Engineer: The target is a tail completion protein, and the binder is a nanobody.

Target sequence: MKDCGYAIRKAYFDKINANSYELSVYDTIAPDGSEPPFLLISSQTSVENSDKTSYNFDVSIQFDIVYRTFKSGEVGQKSVDEWANDLLEIIGTAPADYPNASPDFKIVTRNMASNQATFDYVEETYIFRRVIIVNHFVTQIL

Starting nanobody: DVQLVESGGGLVQPGGSLRLSCAASESSISNYILAWYRQGPGEQRELVAVIGKKGRTDYADSVKGRFTISRDNAKNMVYLLMSNLRPEDTAVYYCNRLSHEPWGQGTQVTVSS

Predicted starting complex, target first:
């Protein structure tokens, strides 16, 4: 059994960068000193149905667009919406749009779980986030 | 790394227009999100306008409809066209990559009758 979560995160990371996405993309957390705006990709995996000849996984991928500004508003919200729409176009909807997890894994199906905007006030700054969650049913190729 | 130098500031009457320029060197601006900021007397620096790599723009509410950010990747330049200027637009204006340090010297814009 191989690490499915890493494989799917890497597949998305590679696809997003191959499409010249405007934001810097990081795996799980941004390095110390990184400044928003950026995109974070994280995952949670559970084994759903496995035997000696097949391993199947539910993988939830979270895409987190983060932007920080010193003033409430105005510049930033439109930009976050546009960065989110660009990401959704790269993710796509059809099976042909699935990121490439070969040779070890195949995405059998997926669906959009959520797409939510939030904001917060932290350390005298406003933080805007767009959180997109996509659920995947994945099988390991043996 | 890209180096950015602001110019084109000056004294202008209310209702007037001014175009700020930002000359880039050392590397191309084509790979960066670029922005204009300003800092008025006794105020915090504020983001005024932003332009993405693909040319999409966004503006602070206080300047929407009056200011236009643009970029010319071939000339390695960023511009801010300011129209219908008001005394409250008086500030030092800075060009930079979005959310990047360090800051340049800026260019002073003064709107006064």

What is the site like?

Analyst: It combines acidic target residues (E22, E82, D86), lysines (K71, K78) and hydrophobic ones (P37, Y67, V75, W83). Numbering runs sequentially along each chain, not by an antibody scheme. All structures and binding changes here are computed, not measured.

Engineer: Call the best design so far the template. How does K53Y compare with it?

Analyst: It probably underperforms. In the binder's CDR2, K53 lies against target E22 and shares backbone-mediated hydrogen bonds with it. The tyrosine candidate has no reliable placement, perhaps because a flexible, positive side chain suits that acidic neighbour better.

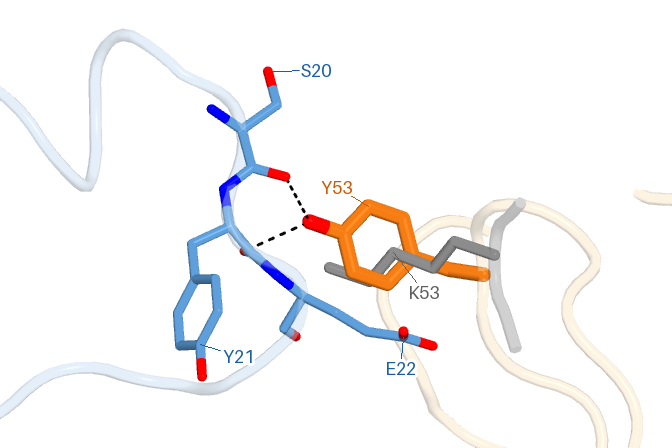
K53Y near target S20, Y21 and E22, with the old side chain gray, the new one orange and target residues blue. Only one of the repeated predictions is pictured each time, with dashes for its possible hydrogen bonds; the text counts only contacts that most of the models share.

Engineer: Is binding diminished by Y59Q+L98P?

Analyst: Yes, it is predicted to fall. CDR2's Y59 only grazes target E74 and V75, while CDR3's L98 rests on P37 and Y67. The new arrangement is uncertain. Proline could cost packing and bend the loop, but either mutation may be responsible.

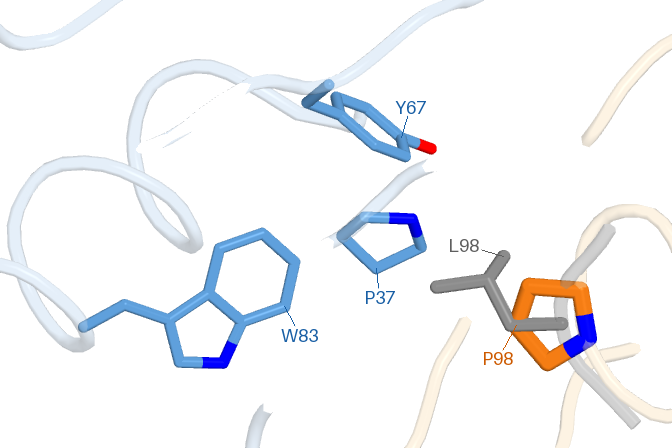
L98P laid onto the template's pose, with target P37, Y67 and W83.

Engineer: Is G52S+E101G affinity-enhancing, affinity-reducing or neutral?

Analyst: Enhancing, by prediction, so it becomes the template. CDR2 position 52 brushes target E22 before and after, and CDR3 position 101 has no lasting contact either way. Elsewhere, binder K54 gains a salt bridge to D86, and binder D58 a hydrogen bond to K78's backbone. Neither mutation can take sole credit.

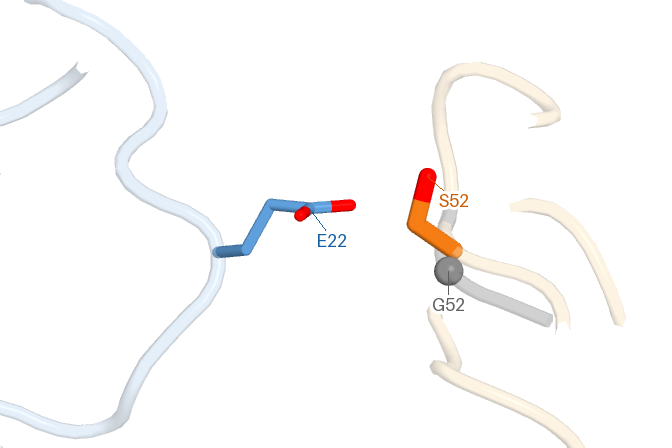
G52S beside target E22.

Engineer: How does I33M alter recognition of the target?

Analyst: Modelled recognition worsens. CDR1's I33 sits against target W83, and methionine yields no dependable complex. A compact, branched hydrophobe may fit that ring better than a longer, flexible one.

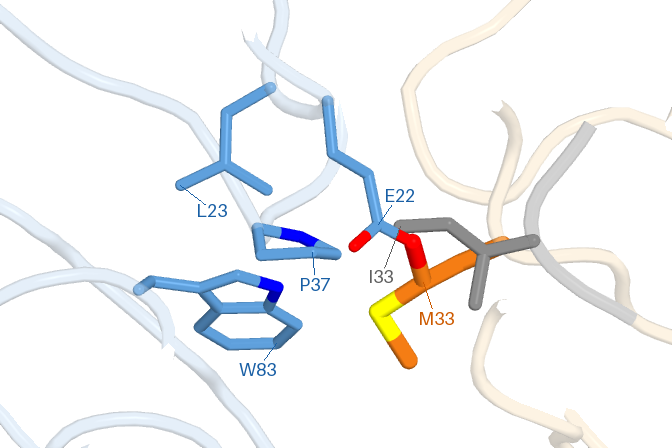
I33M with target E22, L23, P37 and W83.

Engineer: I'm thinking about D58F. Worth it?

Analyst: Probably not; binding is predicted to fall sharply. CDR2's D58 nestles against target V75 and K78 and hydrogen-bonds to K78's backbone. Phenylalanine's contacts are unresolved, but a bulky ring with no polar group plausibly fits poorly there.

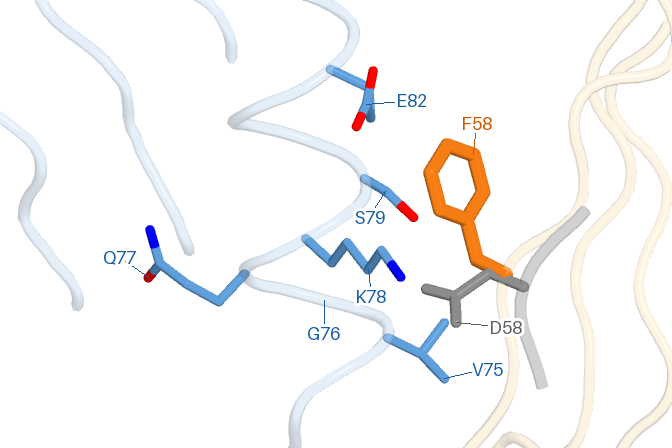
D58F with target V75, K78, S79 and E82.

Engineer: Evaluate S52D against the template.

Analyst: It probably underperforms by a wide margin. Binder S52 skims target E22, and with aspartate the nanobody cannot be placed reliably. Added bulk could explain that, possibly compounded by charge repulsion.

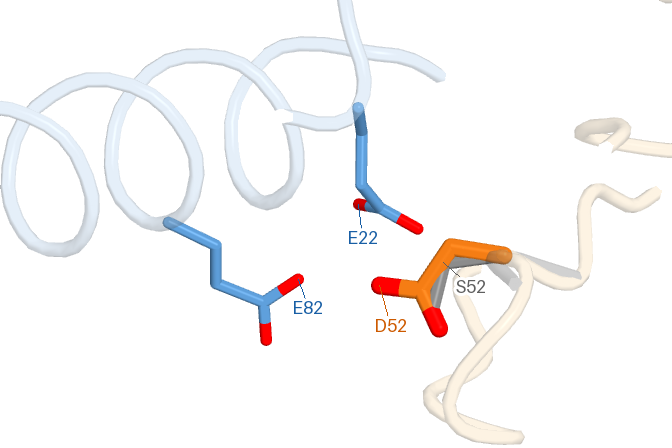
S52D overlaid on the template's pose, near target E22 and E82.

Engineer: Does R56Y+Y59N diminish binding?

Analyst: Yes, greatly, in the prediction. CDR2's R56 leans on target E82 and forms a salt bridge with D86, while binder Y59 just reaches V75. No clear binding mode emerges. Tyrosine cannot keep the salt bridge, though the two mutations' effects are entangled.

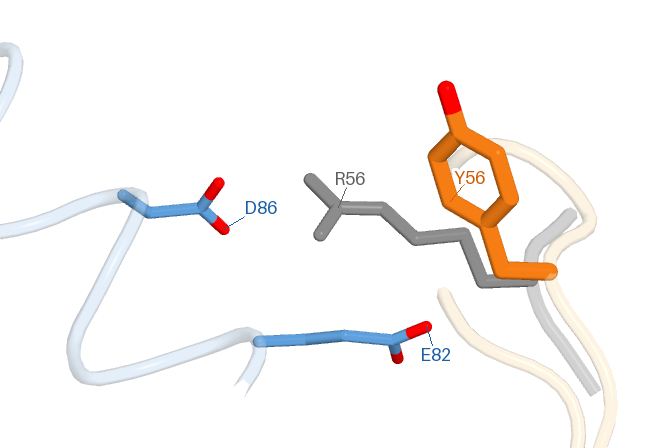
R56Y laid onto the template's pose, with target E82 and D86.

Engineer: How would you classify D58N+G101E?

Analyst: As affinity-reducing, by prediction. It neutralises binder D58, which contacts target V75 and K78, and restores glutamate at 101, where glycine has no steady partner. The resulting geometry is uncertain, so the contacts cannot assign blame.

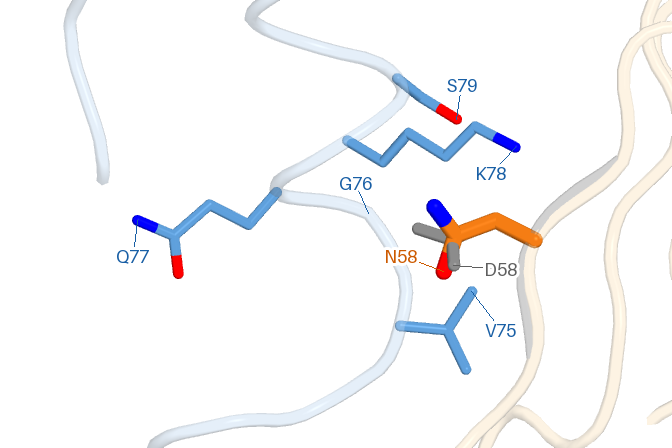
D58N superposed on the template's pose, along target V75 to S79.

Engineer: What does S52N do to recognition?

Analyst: Computed recognition becomes far worse. Binder S52's light touch on target E22 gives way to an undefined complex. Since neutral asparagine suffers as aspartate does, size seems a likelier explanation than charge alone.

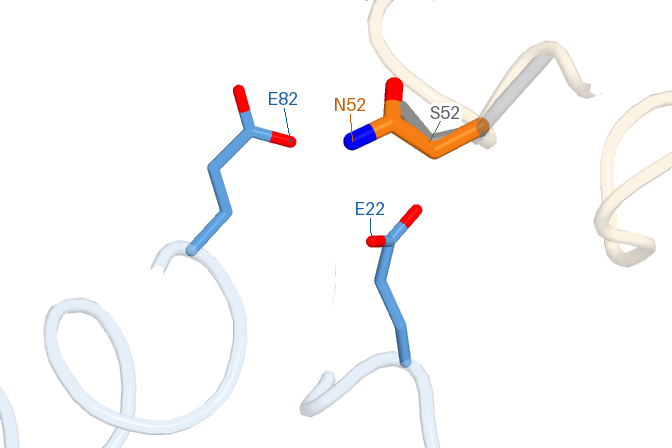
S52N overlaid on the template's pose, near target E22 and E82.

Engineer: Is R56K+Y59P worth making?

Analyst: Probably not; a large drop in binding is expected. Binder R56 engages target E82 and D86, Y59 grazes V75, and the replacements have no trustworthy placement. Lysine keeps the charge but lacks arginine's broad hydrogen-bonding group, while proline may distort the backbone. Either could matter.

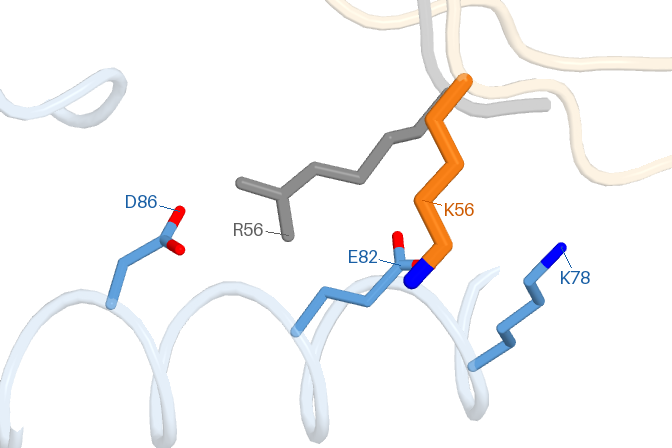
R56K laid onto the template's pose, with target K78, E82 and D86.

Engineer: How does V50Q measure up to the template?

Analyst: It probably outperforms it, and is carried forward. CDR2's V50 simply rests on target V75. Glutamine keeps that contact, lies against Y67 and hydrogen-bonds to Y67 and S79. Its longer side chain apparently reaches polar partners beside the hydrophobic patch that valine cannot use.

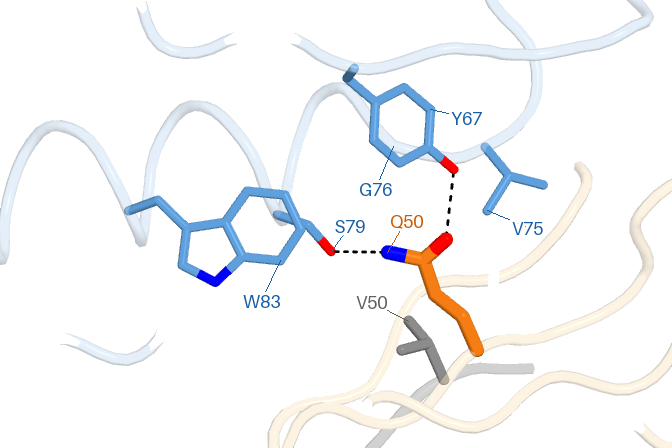
V50Q with target Y67, V75, S79 and W83.

Engineer: Is binding diminished with Y59N alone?

Analyst: Yes, the predicted loss is large. Binder Y59 hardly meets target E74 and V75, and asparagine leaves the complex unresolved. The contacts don't explain this; the ring may support the nanobody's own structure.

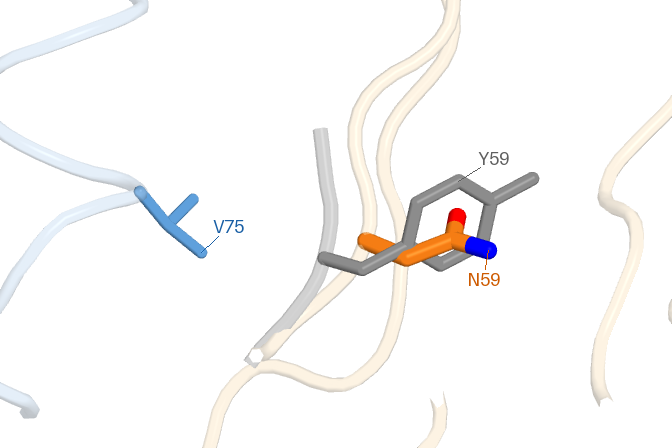
Y59N near target V75.

Engineer: Classify S52R+S99D for affinity.

Analyst: Strongly reducing, as modelled. Binder S52 now hydrogen-bonds to target E22, and CDR3's S99 skirts E35, P36 and R68. The candidate has no convincing fit. Arginine may crowd position 52, or aspartate may repel E35.

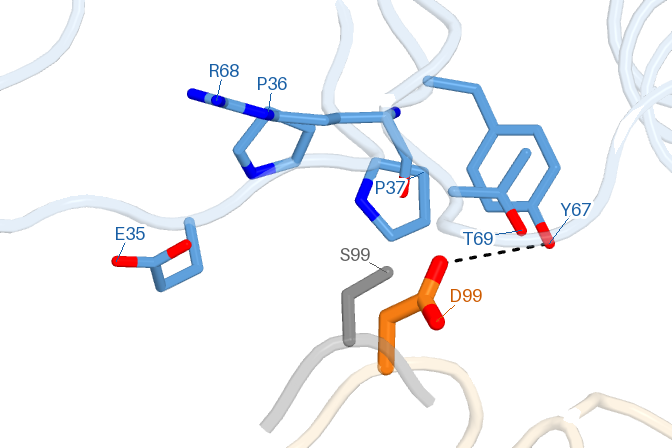
S99D with target E35, P36, P37 and R68.

Engineer: How does recognition change with I33T?

Analyst: It is predicted to worsen. Binder position 33 trades packing on target W83 for hydrogen bonds to E22, and the nanobody shifts. Its R56 gains a salt bridge to E82 and its L98 reaches W83, but its E46 loses packing on K71, and its S52 and K53 each lose a hydrogen bond to E22. The new polar contacts seemingly don't repay that rearrangement.

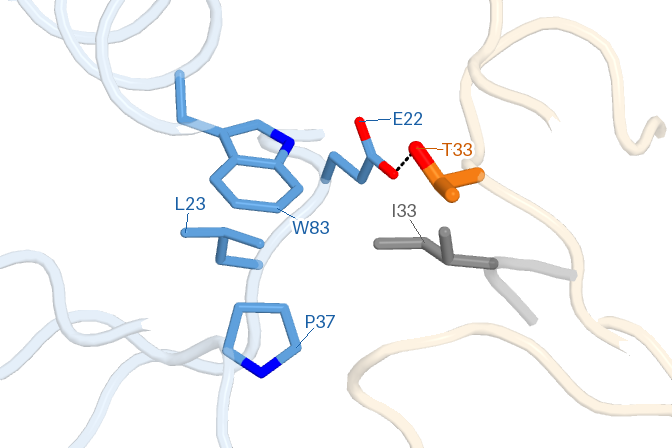
I33T with target E22, L23, P37 and W83.

Engineer: Would R56Y+T57N be worthwhile?

Analyst: Probably not; computed binding falls steeply. Binder R56 pairs with target D86 and lies on E82, while neighbouring T57 bonds through its backbone to K78. The new contacts cannot be read reliably. Losing arginine is again a plausible cause, but it is not isolated.

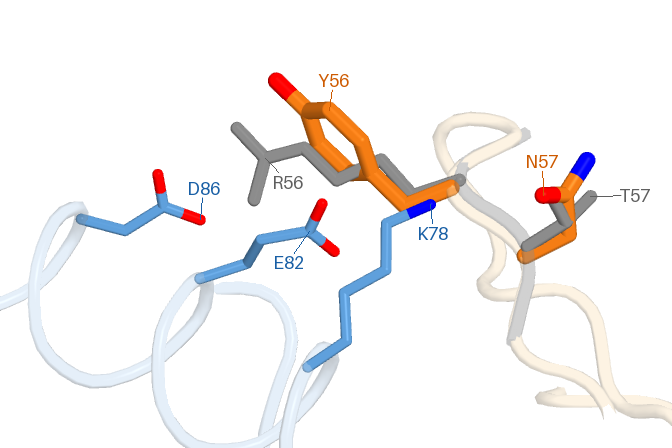
R56Y+T57N superposed on the template's pose, with target K78, E82 and D86.

Engineer: Evaluate K53D+D58S relative to the template.

Analyst: It probably falls far short. Binder K53 engages target E22, while D58 now hydrogen-bonds to the backbone of target G76, K78 and S79, and to S79's side chain. No credible arrangement replaces this. Aspartate at 53 may repel E22, and serine may be too short for the network at 58.

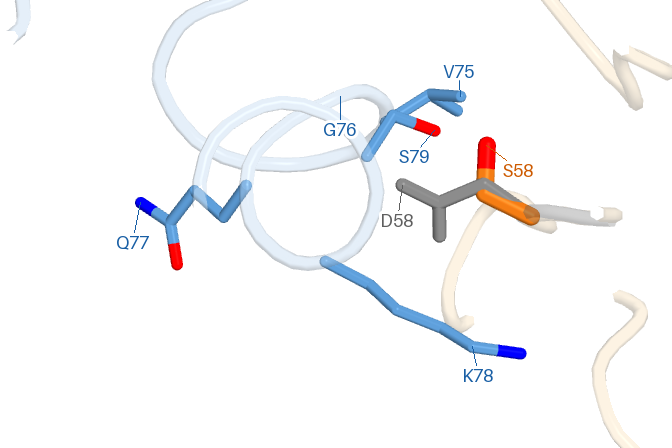
D58S laid onto the template's pose, along target V75 to S79.

Engineer: Does L98N+S99G weaken binding?

Analyst: Yes, it is expected to weaken greatly. Binder L98 presses on target P37, with S99 at the edge of E35, P36 and R68. The candidate's position is uncertain. Asparagine gives up hydrophobic surface and glycine may loosen CDR3, so both are suspects.

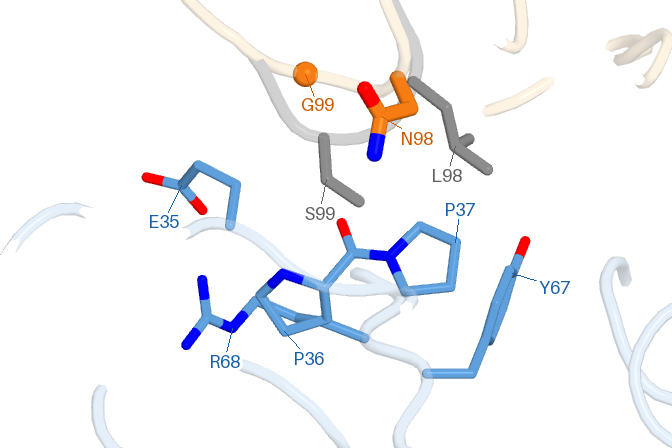
L98N+S99G overlaid on the template's pose, with target E35, P36, P37, Y67 and R68.

Engineer: Which affinity class does D58N alone fall into?

Analyst: Strongly enhancing, by prediction, making it the template. Binder N58 stays against target V75 but exchanges aspartate's hydrogen bonds to G76, K78 and S79 for one to E82. An amide can donate to that carboxylate, which aspartate would tend to repel, and this may explain the gain.

Binder I33 also picks up target E22, while in the framework Q44 hydrogen-bonds to target Y121 and R45 settles against F70. Binder K54 loses its bonds to E22 and D86, and T57 its bond to K78. The earlier D58N+G101E candidate has V50 and E101, so either difference could account for its opposite result.

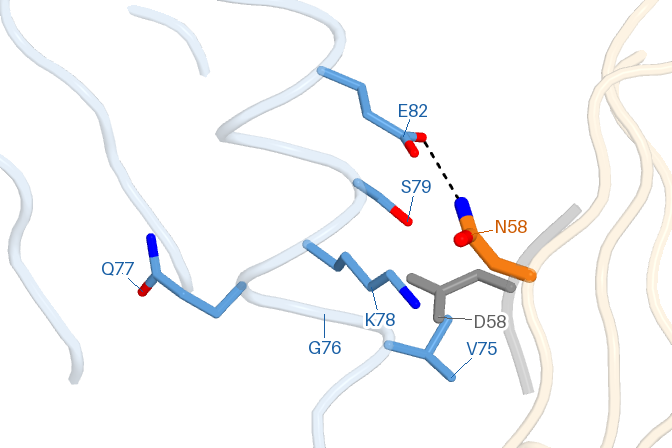
D58N with target V75, K78, S79 and E82.

Engineer: Which design is best overall?

Analyst: The one carrying V50Q+G52S+D58N+E101G, predicted to bind far better than the start, with a confidently modelled interface.

Final sequence: DVQLVESGGGLVQPGGSLRLSCAASESSISNYILAWYRQGPGEQRELVAQISKKGRTNYADSVKGRFTISRDNAKNMVYLLMSNLRPEDTAVYYCNRLSHGPWGQGTQVTVSS

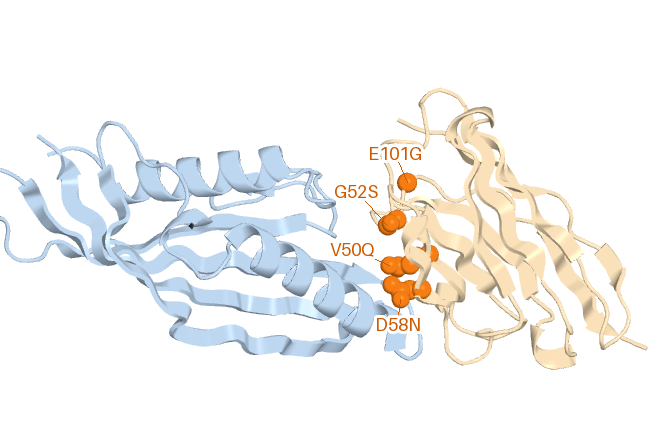
The final complex, with the target pale blue, the binder pale orange and side chains that differ from the start as orange spheres.

Engineer: What does this target want from a binder?

Analyst: The predictions favor CDR2 amides around target V75: Q50 to bond with Y67 and S79, and N58 to bond with E82. They favor basic residues facing the acidic patch, with binder K53 at E22 and R56 forming salt bridges to E22, E82 and D86. Branched hydrophobes suit the nonpolar surface, with binder I33 on W83 and L98 on P37, Y67 and W83. The case for R56 and L98 rests on contacts and paired mutations only.

The framework contributes too, although no candidate varies it. Binder Y37, R45 and W103 join CDR3's H100 around target F70, while binder L47 shares a backbone hydrogen bond with K71 and covers S72 and V75.

The predictions also favor keeping binder position 52 small and retaining Y59 despite its scant contact. They disfavor tyrosine at 53, phenylalanine at 58, and methionine or threonine at 33.